# Shaping a nanobody against a biotin/lipoyl attachment domain

The starting design is a nanobody (VHH) with no reliably predicted position on its target, a biotin/lipoyl attachment domain-containing protein from unclassified Candidatus Arthromitus. All structures and binding effects here are computed, so experiments could tell a different story.

Target sequence: MKVYRIKVNGKVYEVEVELVENKDGNLTETPNKESHVPNVIERDKSEGNGENVKAPMQGSILSIKVSKGDRVLKGDTLLVLEAMKMENEILAPVSGMVSDIFVSEGKSVNNEDVLLVIS

Starting nanobody: QVQLVESGGGLVQPGGSLRLSCAASGFTGEFYQWSWVRQAPGEGFEWVSSIYWNGRTRDGDSAKGRFTTSRDDAKNTLYLQMSNLQPEDTGVYYCATLGLSPDYGYSFSWGQGTQVTVSS

A model of the two together, with the target as the first chain:
Amino acid sequence: MKVYRIKVNGKVYEVEVELVENKDGNLTETPNKESHVPNVIERDKSEGNGENVKAPMQGSILSIKVSKGDRVLKGDTLLVLEAMKMENEILAPVSGMVSDIFVSEGKSVNNEDVLLVIS
Amino acid sequence: QVQLVESGGGLVQPGGSLRLSCAASGFTGEFYQWSWVRQAPGEGFEWVSSIYWNGRTRDGDSAKGRFTTSRDDAKNTLYLQMSNLQPEDTGVYYCATLGLSPDYGYSFSWGQGTQVTVSS
């Protein structure tokens, strides 16, 4: 079994490629994120476990720009927090999928409250 | 930690222009937001504008169409170009940063402000 290093969106991934019988197939194609080999992957996420996105200060949720199940890229706007009279866009710190959202529009949050998780 | 120093304020006639600067020293983090906030005498704080680590900007209602926020990463400096200034723009203008780093989480810093006075 061979392990390849690939770079996607500035992140380096290691993937394992298994040779299967190939008559008309091309098993040497660079696997994307889809590979079901155990070592991918998290499959295409940075380090696999969910990343908690926390409130940087006390404030109110003005709008939520994503839904559970959405894929996001590093830097995408997740939500807007009003604090100190400022509208603060909370941006994705990593690429991944929004696996849970713990807040709703209009809710107050405290410093360090978990807002959502990216897996 | 980040230290912020605002400058470029002063007295200007109505309709005039000013360019404010905010020099940052220290580590600002990988994912940062820089904001301009102002306070008129006897008033609360009002958000003016923000720029994010990816270059995106957001403007508050008072800034739309008149103010442009930009940054120079090589100088670690935030700018606010203000045009068509009016007496109601008078106040102290503050620079604030909100940074996120993997090691420290969120950090927030605020400068001492620079006075802008718009008067005949």

Numbering runs sequentially along each chain, without an antibody scheme. Residues belong to the nanobody unless identified as the target's. Each variant is made from and compared with the reference, the best design so far.

## W53Y + F108N

What happens when aromatic residues change in both CDR2 and CDR3?

W53Y + F108N is predicted to impair binding. Neither design settles into a dependable position, so contacts cannot explain the result.

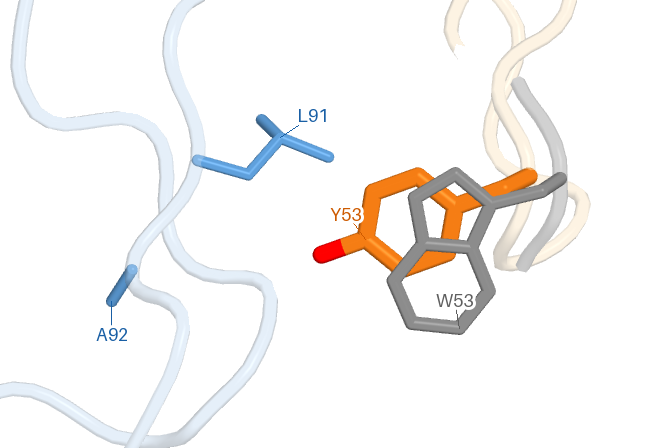
W53Y near target L91 and A92, with the old binder overlaid on the new pose, the old side chain gray, the new one orange and target residues blue. Throughout, dashed lines are the polar contacts of just the one model drawn; a bond that most other predictions lack is treated as absent in the text.

## W53I + Y106V

Can branched aliphatic side chains stand in for rings in these loops?

W53I + Y106V is computed to be unfavorable. Placement on the target remains uncertain, as does the cause.

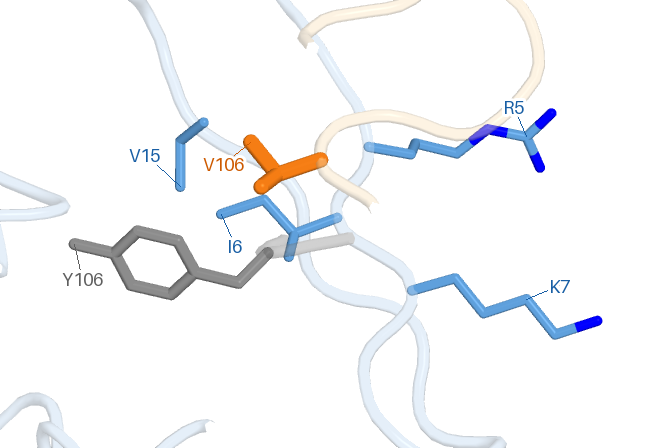
Y106V near target R5, I6, K7 and V15, with the old binder overlaid on the new pose.

## N54V

How does a nonpolar residue fare at CDR2 position 54?

N54V is computed to be roughly neutral. The nanobody still lacks a clear orientation, and the starting design remains the reference.

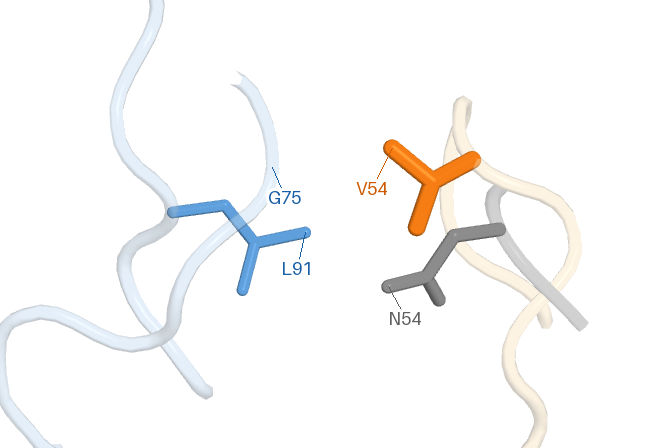
N54V with target G75 and L91.

## N54D

What about a negative charge at the same position?

N54D is predicted to improve binding and becomes the reference. The nanobody now adopts a defined pose, although D54 makes no consistent contact with the target. The charge may act indirectly, perhaps by shaping CDR2.

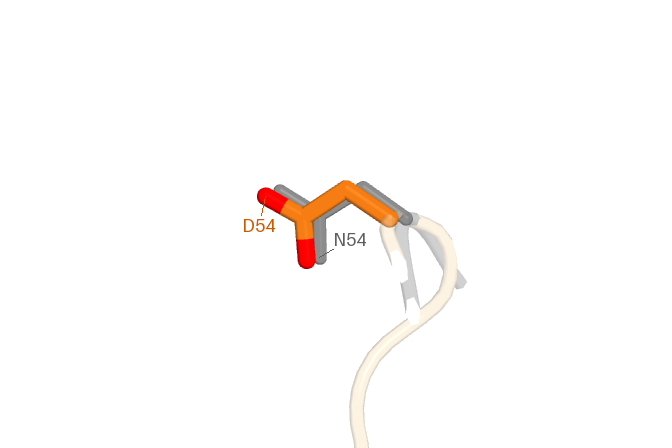
N54D, with the old binder overlaid on the new pose and no target residue near enough to draw.

## F108L

Can leucine replace phenylalanine at CDR3 position 108?

F108L is predicted to impair binding. F108 rests against the target's M57, M84 and M86, and with leucine the pose becomes uncertain. In this reference, the broad ring may help anchor the nanobody among the flexible methionines.

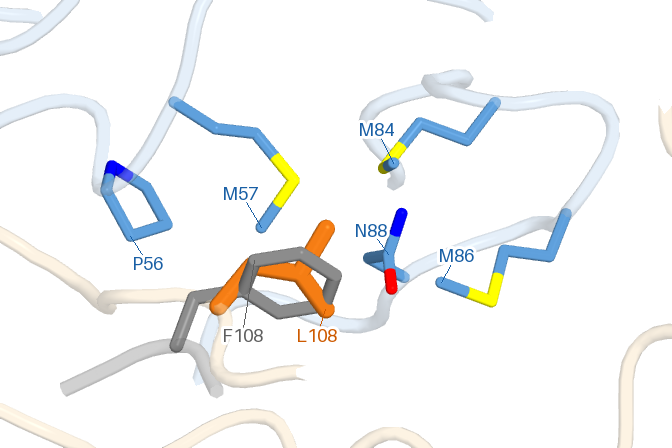
F108L overlaid on the earlier pose, with target P56, M57, M84, M86 and N88.

## Y32R + A96R

What does adding arginine to CDR1 and CDR3 do?

Y32R + A96R is computed to be strongly unfavorable. Y32 hydrogen-bonds to the backbone of target E89 and lies against target L91, while A96 meets target M86. The variant has no reliable pose. Long, charged side chains probably suit these nonpolar neighbors poorly, though either substitution could be responsible.

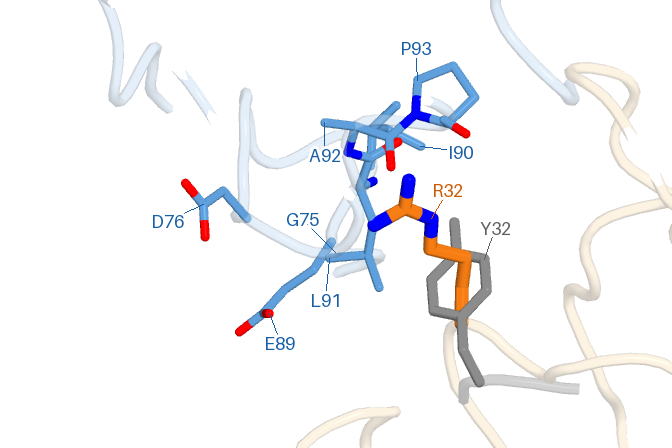
Y32R overlaid on the earlier pose, with target residues including E89, I90 and L91.

## S35D + R56N

What if CDR1 gains an acid while CDR2 loses a base?

S35D + R56N is predicted to impair binding severely. In the reference, S35 grazes target M86 and R56 forms a salt bridge with target E89. The variant cannot be placed with confidence, possibly because it puts a carboxylate beside methionine, removes the charge pair, or both.

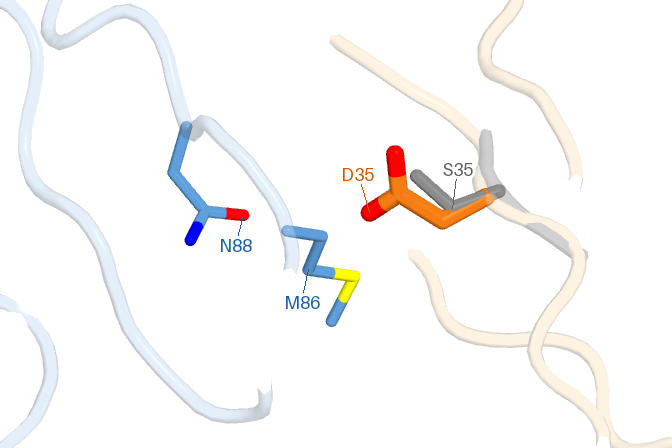
S35D overlaid on the earlier pose, with target M86 and N88.

## Q33R + L100F

How do larger residues fare at CDR1 position 33 and CDR3 position 100?

Q33R + L100F is computed to be highly unfavorable. Q33 hydrogen-bonds to target N88 and the backbone of target E89, and L100 sits against target P93. After the substitutions, the pose is undefined. Arginine cannot accept hydrogen bonds as glutamine does, which may matter, but the bulk of F100 could also contribute.

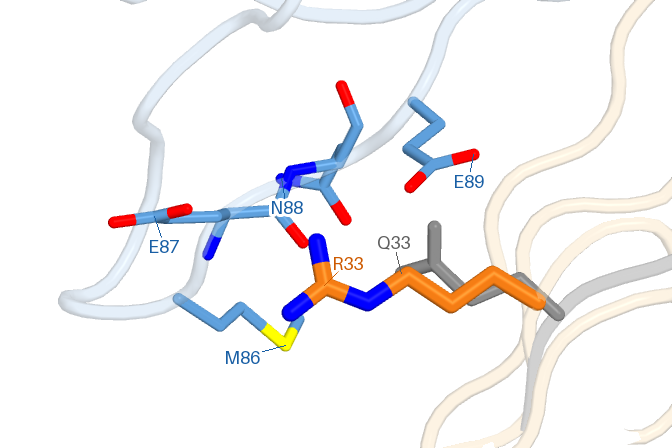
Q33R overlaid on the earlier pose, with target M86, E87, N88 and E89.

## Y52F + R58K + L100Y + Y106S

What follows from a broader change across CDR2 and CDR3?

Y52F + R58K + L100Y + Y106S is predicted to impair binding. F52 still meets target E89, but K58 only brushes target E87, where R58 forms a salt bridge. Y106 covers the target's V53, K54, P56 and I90 and bonds to its L91 backbone, whereas S106 makes only glancing contact.

The pose shifts, costing the hydrogen bonds from Y32 to target E89 and from Q33 to target N88. A new bond from Y100 to target E51 and packing of L98 against target N88 apparently do not compensate.

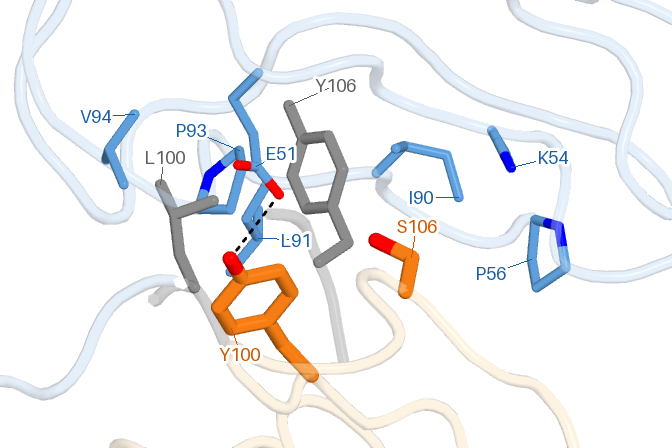
Y106S and L100Y with target residues including E51, P56, I90, L91 and P93.

## W53K + Y106N

Can polar side chains replace the rings at positions 53 and 106?

W53K + Y106N is computed to be favorable, and both substitutions are carried forward. K53 gives up the tryptophan's contact with target G75. N106 covers less surface than tyrosine but still meets the target's P56 and I90 and hydrogen-bonds to its L91 backbone.

As the pose shifts, Y52 gains a hydrogen bond to the backbone of target E87, and L98 settles against target N88. The benefit may come from this reseating.

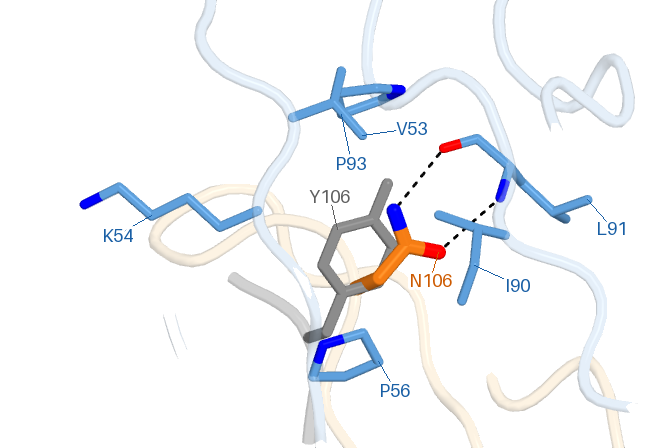
Y106N with target V53, K54, P56, I90, L91 and P93.

## Y52E + S107R

What is the effect of new charges at positions 52 and 107?

Y52E + S107R is predicted to impair binding. E52 loses the tyrosine's bond to the target E87 backbone and its packing against target E89, while R107, like serine, only skims target P56. Glutamate near these acidic target residues is the likelier cause.

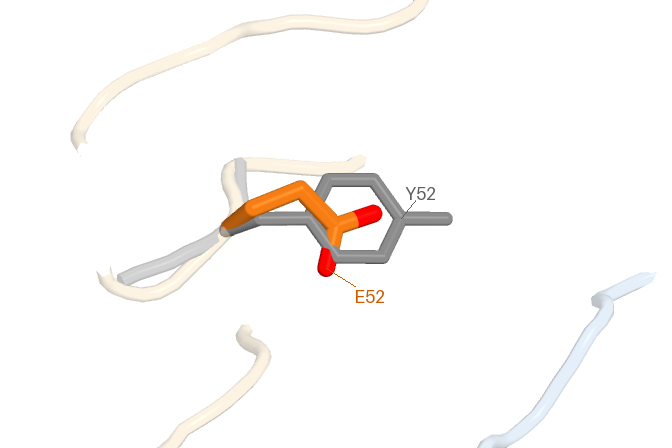
Y52E, with the old binder overlaid on the new pose and no target residue within drawing range.

## Y104L + F108L

What happens when two CDR3 aromatics become leucine?

Y104L + F108L is predicted to improve binding, giving a new reference. Position 104 has no lasting contact either way. L108 keeps target M57 but releases target P56 and M86. Elsewhere, K53 gains a hydrogen bond to the backbone of target G75, and R58 lies against target E87.

F108L alone is unfavorable in the earlier reference, so its effect may depend on the shifted pose or on Y104L.

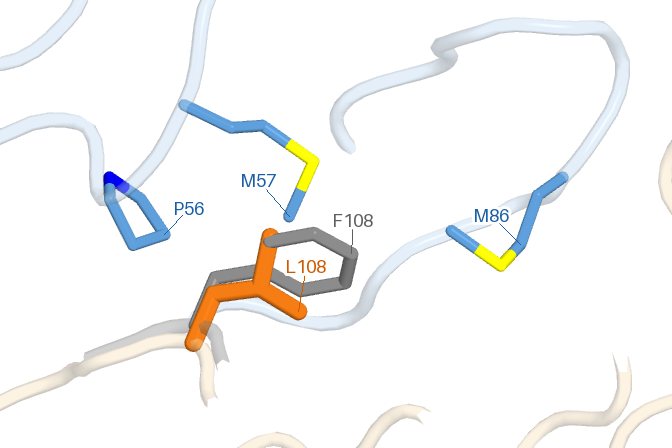
F108L with target P56, M57 and M86.

## G29R + E30S + F31I + S107Y

Do positions with little or no target contact matter?

G29R + E30S + F31I + S107Y is computed to be favorable and becomes the reference. CDR1 positions 29 to 31 still make no persistent contact, and Y107 only brushes target P56, as serine does. Framework V37 now meets target M86, while R56 loses its salt bridge to target E89 and R58 its packing against target E87. These contacts do not clearly explain the gain.

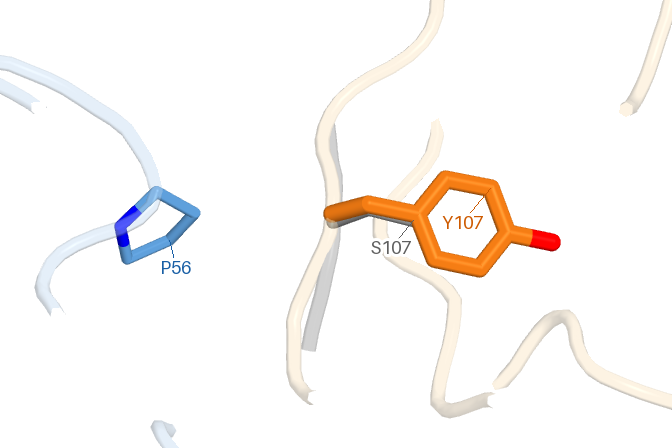
S107Y near target P56, with the old binder overlaid on the new pose.

## K53Y + L100Y

How does tyrosine fare at both 53 and 100?

K53Y + L100Y is predicted to impair binding greatly. Y53 retains contact with target G75 and L91 but lacks the lysine's hydrogen bond to target T77. Y100 bonds to target E51 and keeps target P93, yet leaves target L91 and A92.

Although the R56 salt bridge returns, Y32 and N106 lose their bonds to the target backbone, suggesting that the added bulk disturbs the surrounding fit.

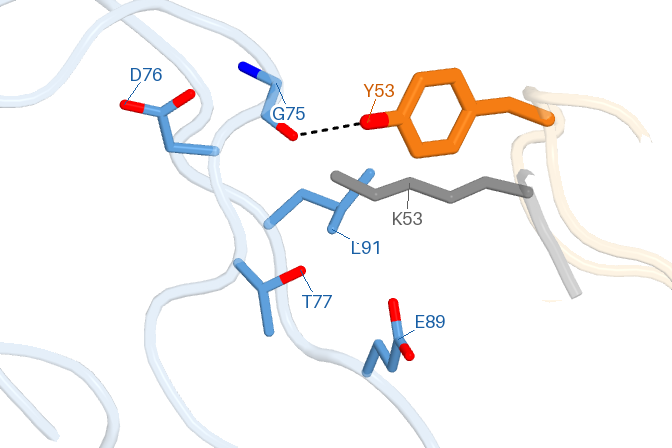
K53Y with target G75, D76, T77, E89 and L91.

## K53R + L100V

What about conservative substitutions at those positions?

K53R + L100V leaves predicted binding about the same, so the reference stands. R53 preserves the lysine's contacts and adds a salt bridge to target E89, and P102 reaches target K74. However, V100 loses target A92 and V37 loses target M86. Gains and losses may cancel.

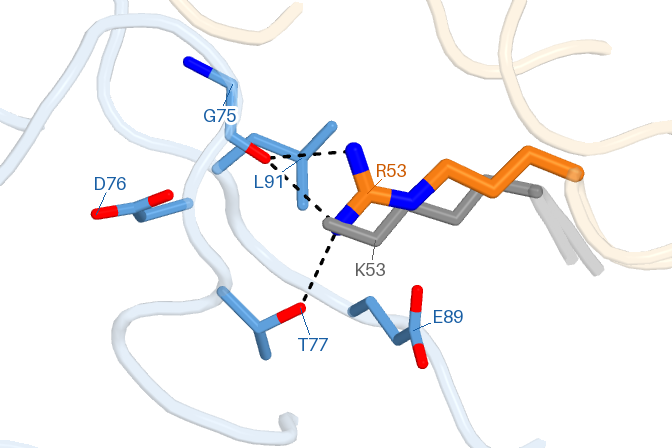
K53R with target G75, D76, T77, E89 and L91.

## Y52F + K53W

What if CDR2 becomes more hydrophobic?

Y52F + K53W is computed to be strongly unfavorable. Lacking a hydroxyl, F52 stays against target E89 but loses the bond to the target E87 backbone. W53 maintains none of the lysine's contacts. V37 also leaves target M86, while the R56 salt bridge returns. The missing hydrogen bonds are a plausible cause.

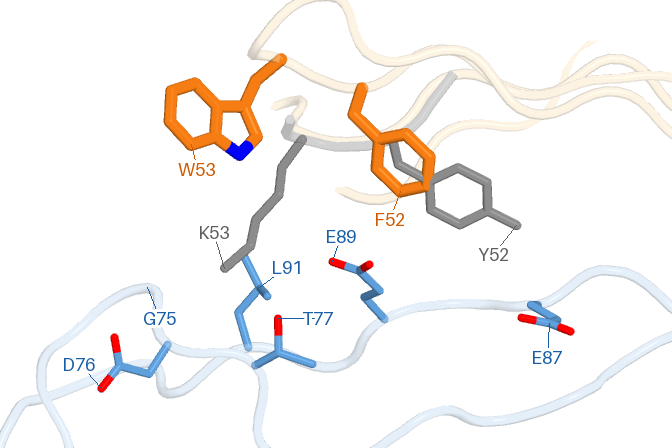
K53W and Y52F with target G75, D76, T77, E87, E89 and L91.

## K53Y + L108F

What comes of pairing tyrosine at 53 with the original phenylalanine at 108?

K53Y + L108F is predicted to impair binding sharply. F108 regains target P56, M84 and M86, but Y53 disengages from target G75, T77 and L91, and L100 loses target A92. Wider methionine packing apparently cannot offset these losses, although neither substitution is isolated here.

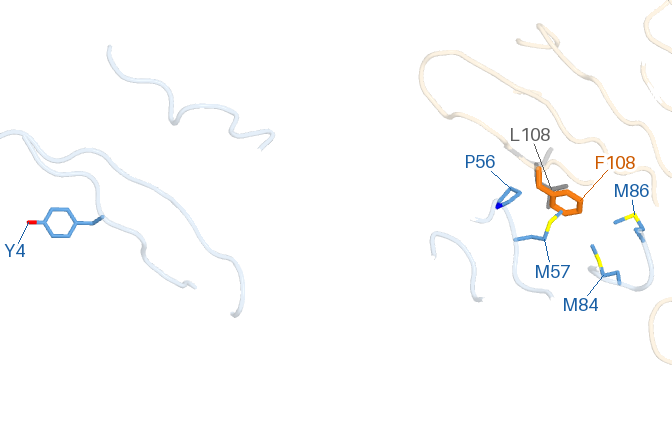
L108F with target Y4, P56, M57, M84 and M86.

## The final design

The best design overall combines G29R + E30S + F31I + W53K + N54D + Y104L + Y106N + S107Y + F108L. It is predicted to bind far better than the starting nanobody, with a confidently modelled interface.

Final sequence: QVQLVESGGGLVQPGGSLRLSCAASGFTRSIYQWSWVRQAPGEGFEWVSSIYKDGRTRDGDSAKGRFTTSRDDAKNTLYLQMSNLQPEDTGVYYCATLGLSPDLGNYLSWGQGTQVTVSS

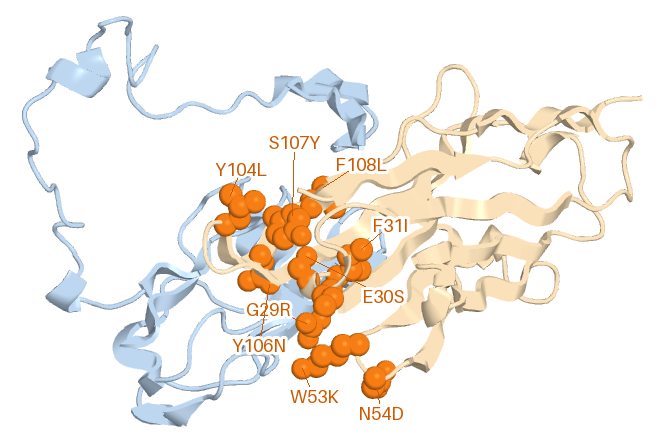
The final complex, with the target pale blue, the nanobody pale orange and side chains that differ from the start as orange spheres.

## What does this target want from a binder?

The predictions favor hydrogen bonds along the target's strand from E87 to L91. Y32, Q33, Y52 and N106 all engage its backbone, pointing to tyrosines and amides at these positions, while R58 pairs with the charge of target E87. In the final pose, position 53 appears to suit a long, basic side chain that reaches target G75 and T77. Aspartate is favored at 54 despite having no direct partner.

Nonpolar packing surrounds these bonds. Framework V37, F45, W47 and W110 cover the target's M84 to M86. Among the CDR3 leucines, L98 meets target P56, M57 and N88, L108 meets target M57, and L100 spans target L91 to P93.

The predictions disfavor variants with new charges at 32, 33, 35, 52 or 96, phenylalanine at 52, or aromatic rings replacing K53 or L100. These warnings come from combined substitutions, so each is tentative for any single position.